# Side-chain swaps in a nanobody against an archaeal Roadblock/LAMTOR2 domain-containing protein

Target sequence: MTTKAELYLKALSDLEKSTGDVISTAIITHDGLIMASTKSDIMHRETFAAYGAATFKRADETIEELTGDNIDTLLYESKTKRVVTVRAGEYALLIVLTGKNVNIGMVLMNAQNTALKIKEL

Starting nanobody, numbered sequentially like the target: QVQLQESGGGLVQAGGSLRLSCAASGTLRNIEATGWYRQAPGKERELVAGISSDGSTYYADSVKGRFTISRDNAKNTVYLQMNSLKPEDTAVYYCAVYILRSRGIRVYNNYWGQGTQVTVSS

Predicted complex (target, then binder):
């Protein structure tokens, strides 16, 4: 019997396999609680989830207030790293940390493909 | 806002070729990427090929070497050349575009076409 947790982990594993330069991935609630994640440092993982959810919520609220629309995807980057957060159905977010050796469009397309899988679970 | 129209699907024998087109109209600035997805009956929609604004391309392992994505910026059209078609390529093919909504914090919306049927007979 395949659990929902195992299906989430498979979706994340497939994303890492299909997308180069992925450092960490997680499926999180809109409140920042981890539903699944690829294996990484526990403290870094929980901080990543909490800040990632808060950042997405703030961006979504800002755009909704200014335009009346909600966002599908948020992307922000430093000199060396990129964070992509994608709405994955009503209750979940997909958050992906990458380096910058992967093209933005490829990250967007592969992350959205994974978010579609998550939405159906 | 953005309308996408797929065309070029049809019935073809195994080993044959088809070229799909995704013509975009409406408010077309800030397209970051265009992707081709497919959905076979009873299966999940999957990304097959994609092209980003800088011209970089992506292909699923199942289609590498057989499919080629390209873009004509003058016509706002993205093409999928599908060669050496197999029965397992049978699906409805959809295009999607990823539009950058805000320059400050990068936020995106994606838009989908209605799909074009590709059927590959043995």
């Amino acid at each position: 019997m395949t659990t929902k947790a195992e299906l989430y982990l498979k979706a994340l594993s497939d994303l890492e396999k299909s997308t180069g330069d992925v450092i960490s991935t997680a499926i999180i609630t809109h409140d920042g609680l981890i539903m699944a994640s690829t294996k990484s440092d526990i403290m870094h993982r929980e901080t990543f989830a909490a800040y990632g959810a808060a950042t997405f919520k703030r961006a979504d609220e800002t755009i909704e207030e200014l335009t009346g629309d909600n966002i599908d995807t948020l992307l922000y980057e430093s000199k060396t790293k990129r964070v992509v957060t994608v709405r994955a159905g009503e209750y979940a977010l997909l958050i992906v940390l990458t380096g910058k050796n992967v093209n933005i469009g490829m990250v967007l397309m592969n992350a959205q493909n994974t978010a579609l899988k998550i939405k159906e679970l | 806002q953005v309308q996408l129209q797929e065309s070029g699907g049809g019935l073809v024998q195994a080993g044959g070729s088809l070229r799909l087109s995704c013509a975009a109209s409406g408010t077309l600035r800030n397209i970051e990427a265009t992707g081709w997805y497919r959905q076979a009956p009873g299966k999940e929609r999957e990304l097959v090929a994609g092209i980003s604004s800088d011209g970089s391309t992506y292909y699923a392992d199942s289609v590498k070497g057989r499919f080629t994505i390209s873009r004509d910026n003058a016509k706002n059209t993205v093409y999928l050349q599908m060669n050496s078609l197999k029965p397992e390529d049978t699906a409805v093919y959809y295009c999607a575009v990823y539009i950058l909504r805000s320059r400050g914090i990068r936020v995106y919306n994606n838009y989908w076409g209605q799909g074009t049927q590709v059927t590959v007979s043995s």

All structures and binding changes were predicted by computation, and none was measured experimentally.

## E32→W

Carrying E32→W, the binder was predicted to be severely impaired in binding relative to its parent, the starting design. In CDR1, E32 had rested against target I104 and L108. The variant had no reliable pose, possibly because the bulky indole could not fit there.

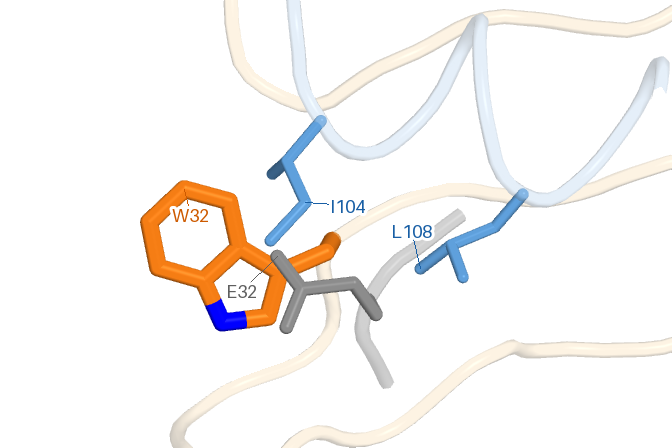
E32→W beside target I104 and L108, with the old side chain gray, the new one orange and target residues blue. Dashes in these pictures mark polar contacts in a single prediction; the discussion ignores those that don't recur across predictions.

## I51→V, S52→N, D54→G and R106→F

For predicted binding, I51→V, S52→N, D54→G and R106→F were together strongly detrimental. In the parent's CDR2, I51 had grazed target M109, while S52 and D54 hydrogen-bonded to target N103. In CDR3, R106 had paired backbones with target L75 and formed a salt bridge with target E77. No credible complex emerged, and no single swap could be blamed.

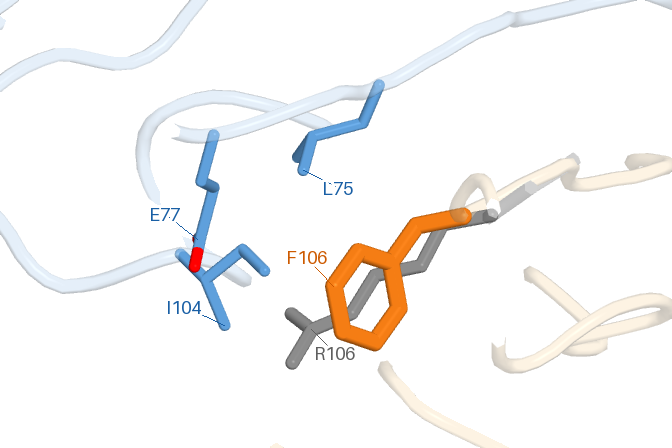
R106→F with target L75, E77 and I104.

## N109→K

The N109→K variant was expected to bind about as well as the parent, which was retained. This CDR3 position kept its hydrogen bond to the backbone of target N70 and exchanged a hydrogen bond to target D72 for a salt bridge. One polar contact apparently substituted for the other.

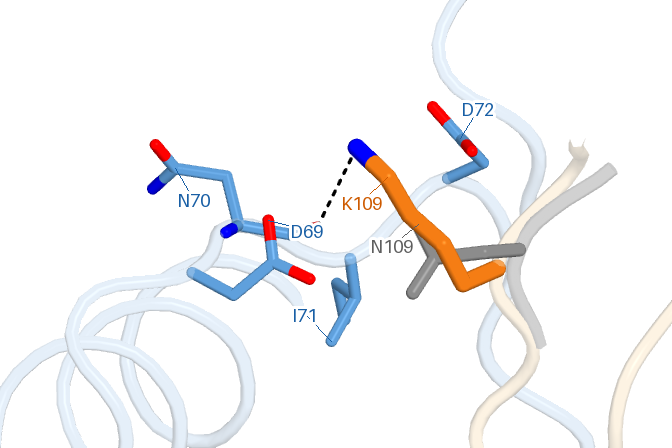
N109→K with target D69, N70, I71 and D72.

## Y108→F and N110→E

Relative to the parent, Y108→F and N110→E made the modelled interaction neither stronger nor weaker, and were not kept. Binder Y108 had paired backbones with target D72 and T73 and lain against target T73, L75 and L108, whereas F108 retained only the L108 contact. Binder position 110 lost its backbone bond to target D72. CDR2 lost its hydrogen bonds to target N103, although binder S52 gained packing there and on target M106. The contacts did not explain why so much rearrangement cost so little.

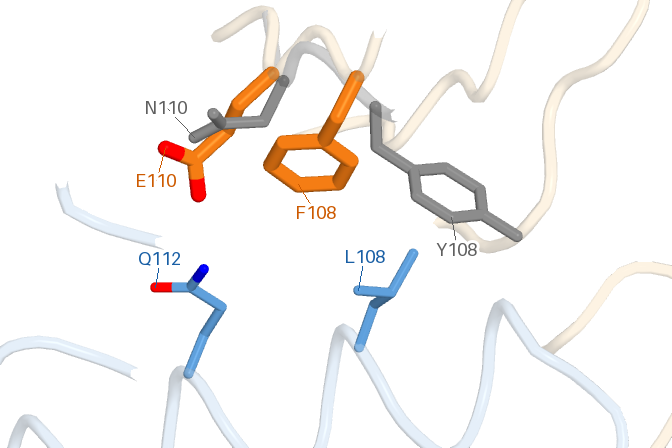
Y108→F and N110→E with target L108 and Q112, the old binder overlaid on the new pose.

## E32→W, T34→V, Y108→T and N109→F

With E32→W, T34→V, Y108→T and N109→F, the binder's predicted binding was greatly impaired, and its placement was uncertain. The set altered CDR1 T34, which had skimmed target M109, and removed the aromatic ring at binder 108 and the polar group at 109. Because E32→W alone had been similarly damaging, little could be inferred about the other three.

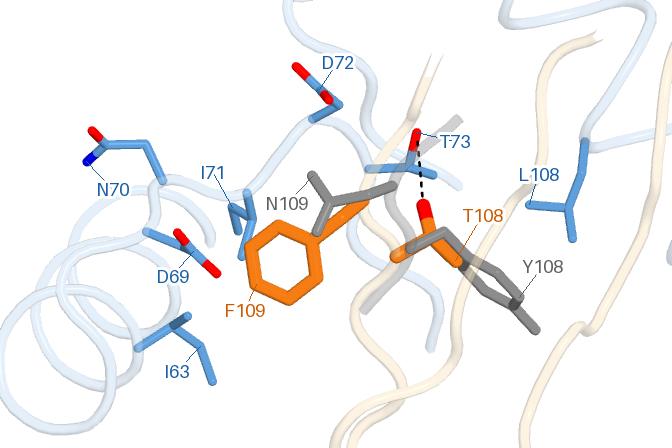
Y108→T and N109→F with target N70, D72, T73, L108 and neighboring residues.

## Y98→F

For computed binding, Y98→F was highly beneficial, and this design became the parent. The CDR3 ring kept its contacts with target M109 and Q112 and added L108 on the same helix. In the binder framework, R45 gained contact with target L116, and W112 with target Q112. Removing the hydroxyl probably let the ring settle against this largely nonpolar surface without the cost of burying a polar group.

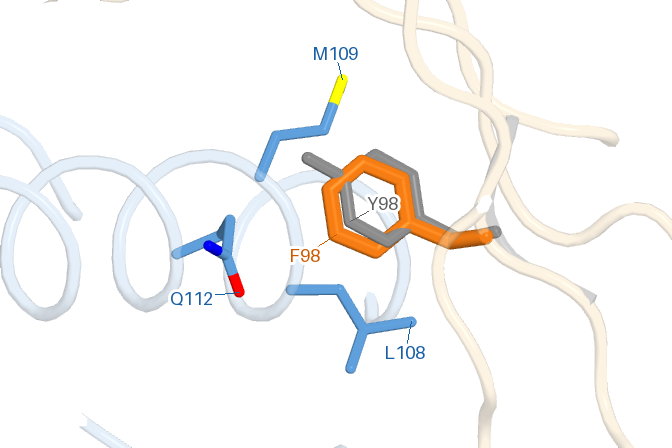
Y98→F with target L108, M109 and Q112.

## G104→T and Y108→F

The variant with G104→T and Y108→F was predicted to bind more tightly than the parent and replaced it. Binder position 104 made no persistent target contact before or after. Binder F108 reproduced the tyrosine's backbone bonds to target D72 and T73 and its packing on T73, L75 and L108, so the hydroxyl appeared dispensable. Threonine may have stiffened CDR3, but the contacts did not explain the gain, and neither swap was tested alone.

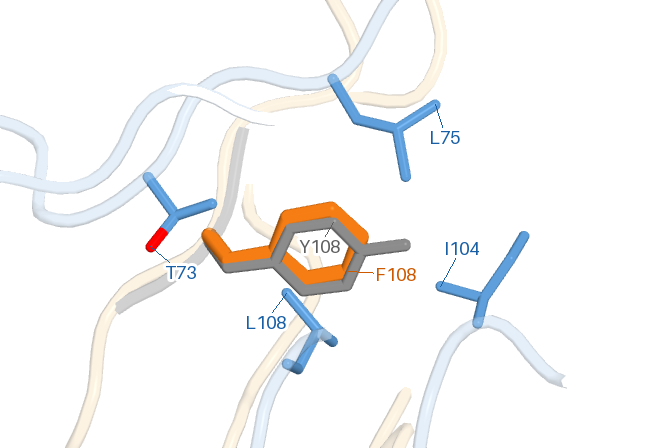
Y108→F with target T73, L75, I104 and L108.

## I51→M

Relative to the parent, I51→M made the predicted interaction weaker. Both side chains only brushed target M109, and the differences lay in the binder framework. Y37 lost contact with target L116, and L47 lost its packing on target N110 and its backbone bond to target N113. Binder E44 gained a salt bridge with target K117. The longer, unbranched methionine may have shifted how the framework sat on the helix.

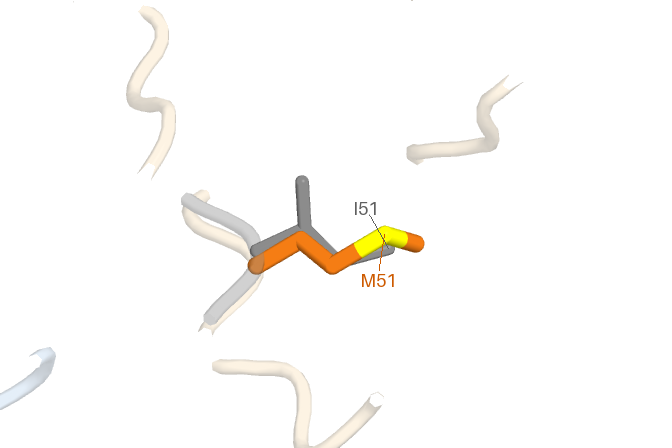
I51→M, with no target residue near enough to be drawn.

## G35→R, D54→N, R101→P and V107→H

Carrying G35→R, D54→N, R101→P and V107→H, the binder was far poorer in predicted binding and had no dependable pose. In the parent, G35 had lain at the edge of target M109, D54 had bonded to target N103, and R101 had formed a salt bridge with target D69. Binder V107 had nestled among target I63, I71 and L74. A polar histidine in that hydrophobic patch, crowding by arginine or a proline-distorted CDR3 could each have contributed.

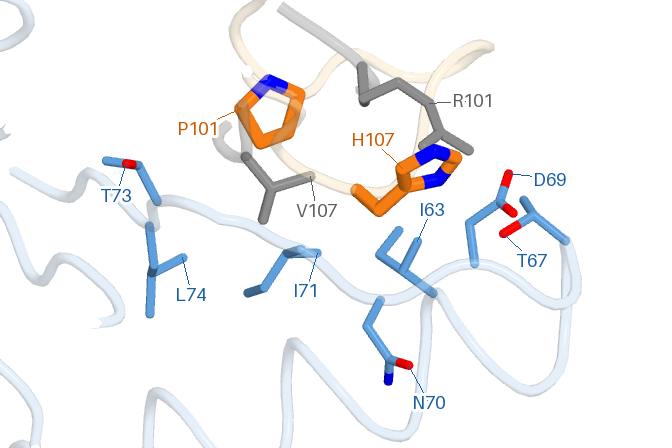
V107→H and R101→P with target I63, D69, I71 and L74, the variant overlaid on the parent's pose.

## S56→V

For modelled binding, S56→V was neutral, and the parent stayed. Serine and valine at this CDR2 position both made only marginal contact with target N103 and M106. Binder S52 lost its hydrogen bond to target N103, which suggested that this bond was expendable.

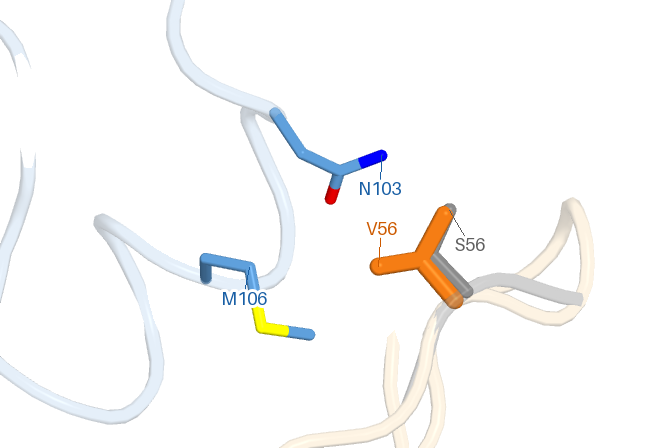
S56→V with target N103 and M106.

## S52→H

The S52→H variant was expected to bind much less tightly than the parent. Histidine exchanged the hydrogen bond to target N103 for glancing contacts with target N103, I104 and G105. Binder E32 lost target I104, and binder A33 lost target G105 and M109, although binder Y37 gained packing on M109. Since the hydrogen bond had seemed expendable, the likelier cause was the larger ring displacing CDR1 from the start of the helix.

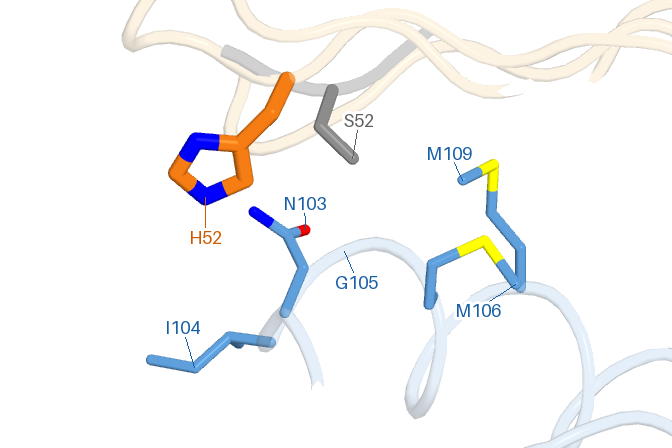
S52→H with target N103, I104, G105, M106 and M109.

## I51→L, S56→D, S102→W and N109→L

Relative to the parent, I51→L, S56→D, S102→W and N109→L made the computed interaction much weaker. Binder positions 51 and 56 remained peripheral, while W102 packed on target I63, which serine had only grazed. Binder L109 lay against target D69 and I71 but could not make asparagine's hydrogen bonds to target N70 and D72. The added nonpolar contact brought no net benefit, and the responsible swap was not isolated.

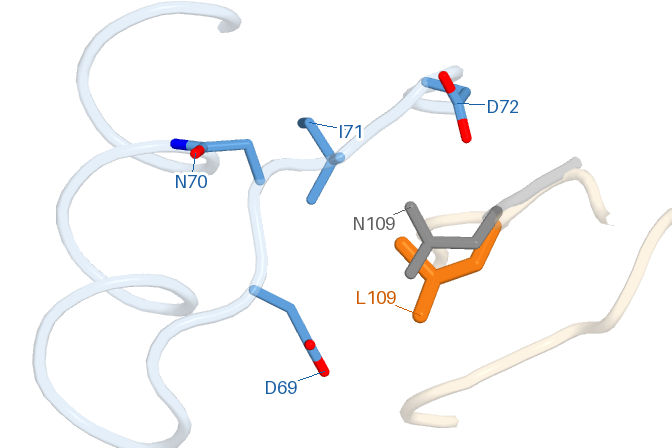
N109→L with target D69, N70, I71 and D72.

## S56→V, R101→L, R103→S and N109→K

Carrying S56→V, R101→L, R103→S and N109→K, the binder was improved in predicted binding and became the parent. Binder V56 now packed on target M106, and binder S52 again lost its bond to target N103. Binder L101 gave up the salt bridge with target D69 for light contact with target I63, D69 and I71. Binder 103 had no stable contact either way, and K109 only skimmed target D69, N70 and D72, without asparagine's hydrogen bonds.

S56→V and N109→K had each been neutral alone in earlier parents. The gain may therefore have come from replacing the arginines or from the combination.

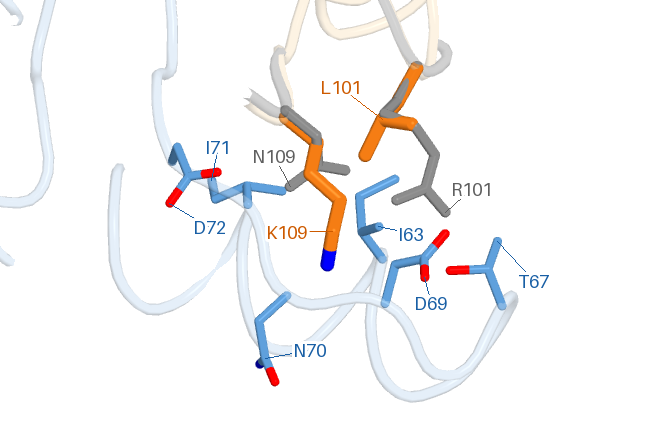
N109→K and R101→L with target I63, D69, N70, I71 and D72.

## N110→Q

For predicted binding, N110→Q was detrimental, and it was dropped. Glutamine preserved the asparagine's backbone bond and packing with target D72 and its hydrogen bond to target Q112. It also packed against Q112, while binder W112 lost contact with that residue. The extra methylene may have crowded out the tryptophan.

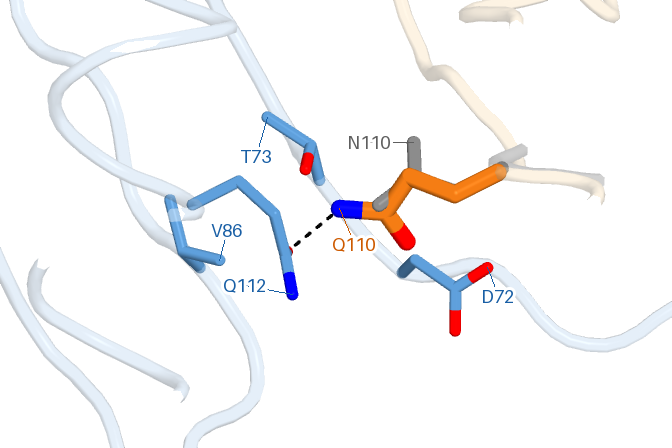
N110→Q with target D72, T73, V86 and Q112.

## R106→Y

The R106→Y variant was expected to bind less tightly than the parent. Tyrosine kept the backbone bond and packing with target L75 but lost the salt bridge with target E77. That charge pair apparently outweighed any repulsion between the arginine and nearby target R82.

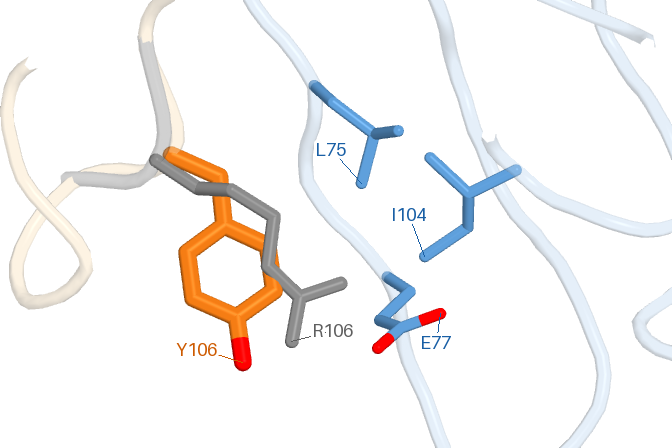
R106→Y with target L75, E77 and I104.

## The final design and the target's preferences

The best design carried S56→V, Y98→F, R101→L, R103→S, G104→T, Y108→F and N109→K. It had a confidently modelled interface and was predicted to bind far better than the starting nanobody.

Final sequence: QVQLQESGGGLVQAGGSLRLSCAASGTLRNIEATGWYRQAPGKERELVAGISSDGVTYYADSVKGRFTISRDNAKNTVYLQMNSLKPEDTAVYYCAVFILLSSTIRVFKNYWGQGTQVTVSS

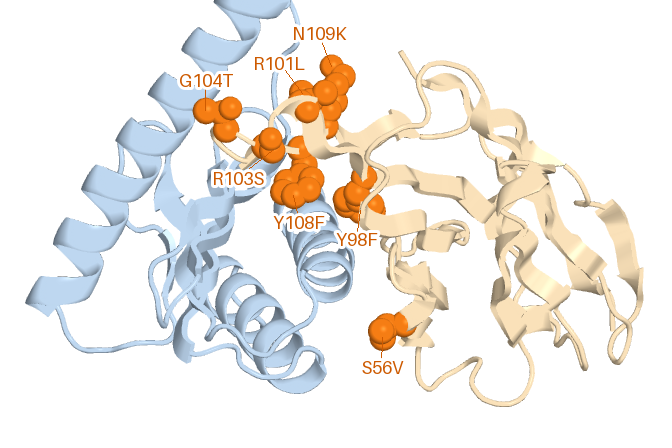
The final complex, with the target pale blue, the binder pale orange and side chains differing from the start as orange spheres.

The predictions favored a binder that covered two neighboring surfaces. On the target helix from I104 to K117, phenylalanine at binder 98, facing target L108, M109 and Q112, gave the only gain traced to a single swap. Binder E32, A33, V56 and Y58 covered the start of this helix, while framework Y37, R45, L47 and W112 lay farther along it.

On the target strand from D72 to E77, binder positions 106, 108 and 110 supplied backbone hydrogen bonds. The favored designs had arginine at binder 106 opposite target E77, valine at 107 against target I63, I71 and L74, an aromatic ring at 108 and asparagine at 110. Binder 109 accepted asparagine or lysine, and neither the R101 salt bridge nor the S52 hydrogen bond was required.

The predictions argued against bulky rings at binder 32 and 52, methionine at 51, glutamine at 110 and loss of the positive charge at 106. Nonpolar residues at binder 109 and histidine at 107 appeared only in unfavorable combinations, so the evidence against them was weaker.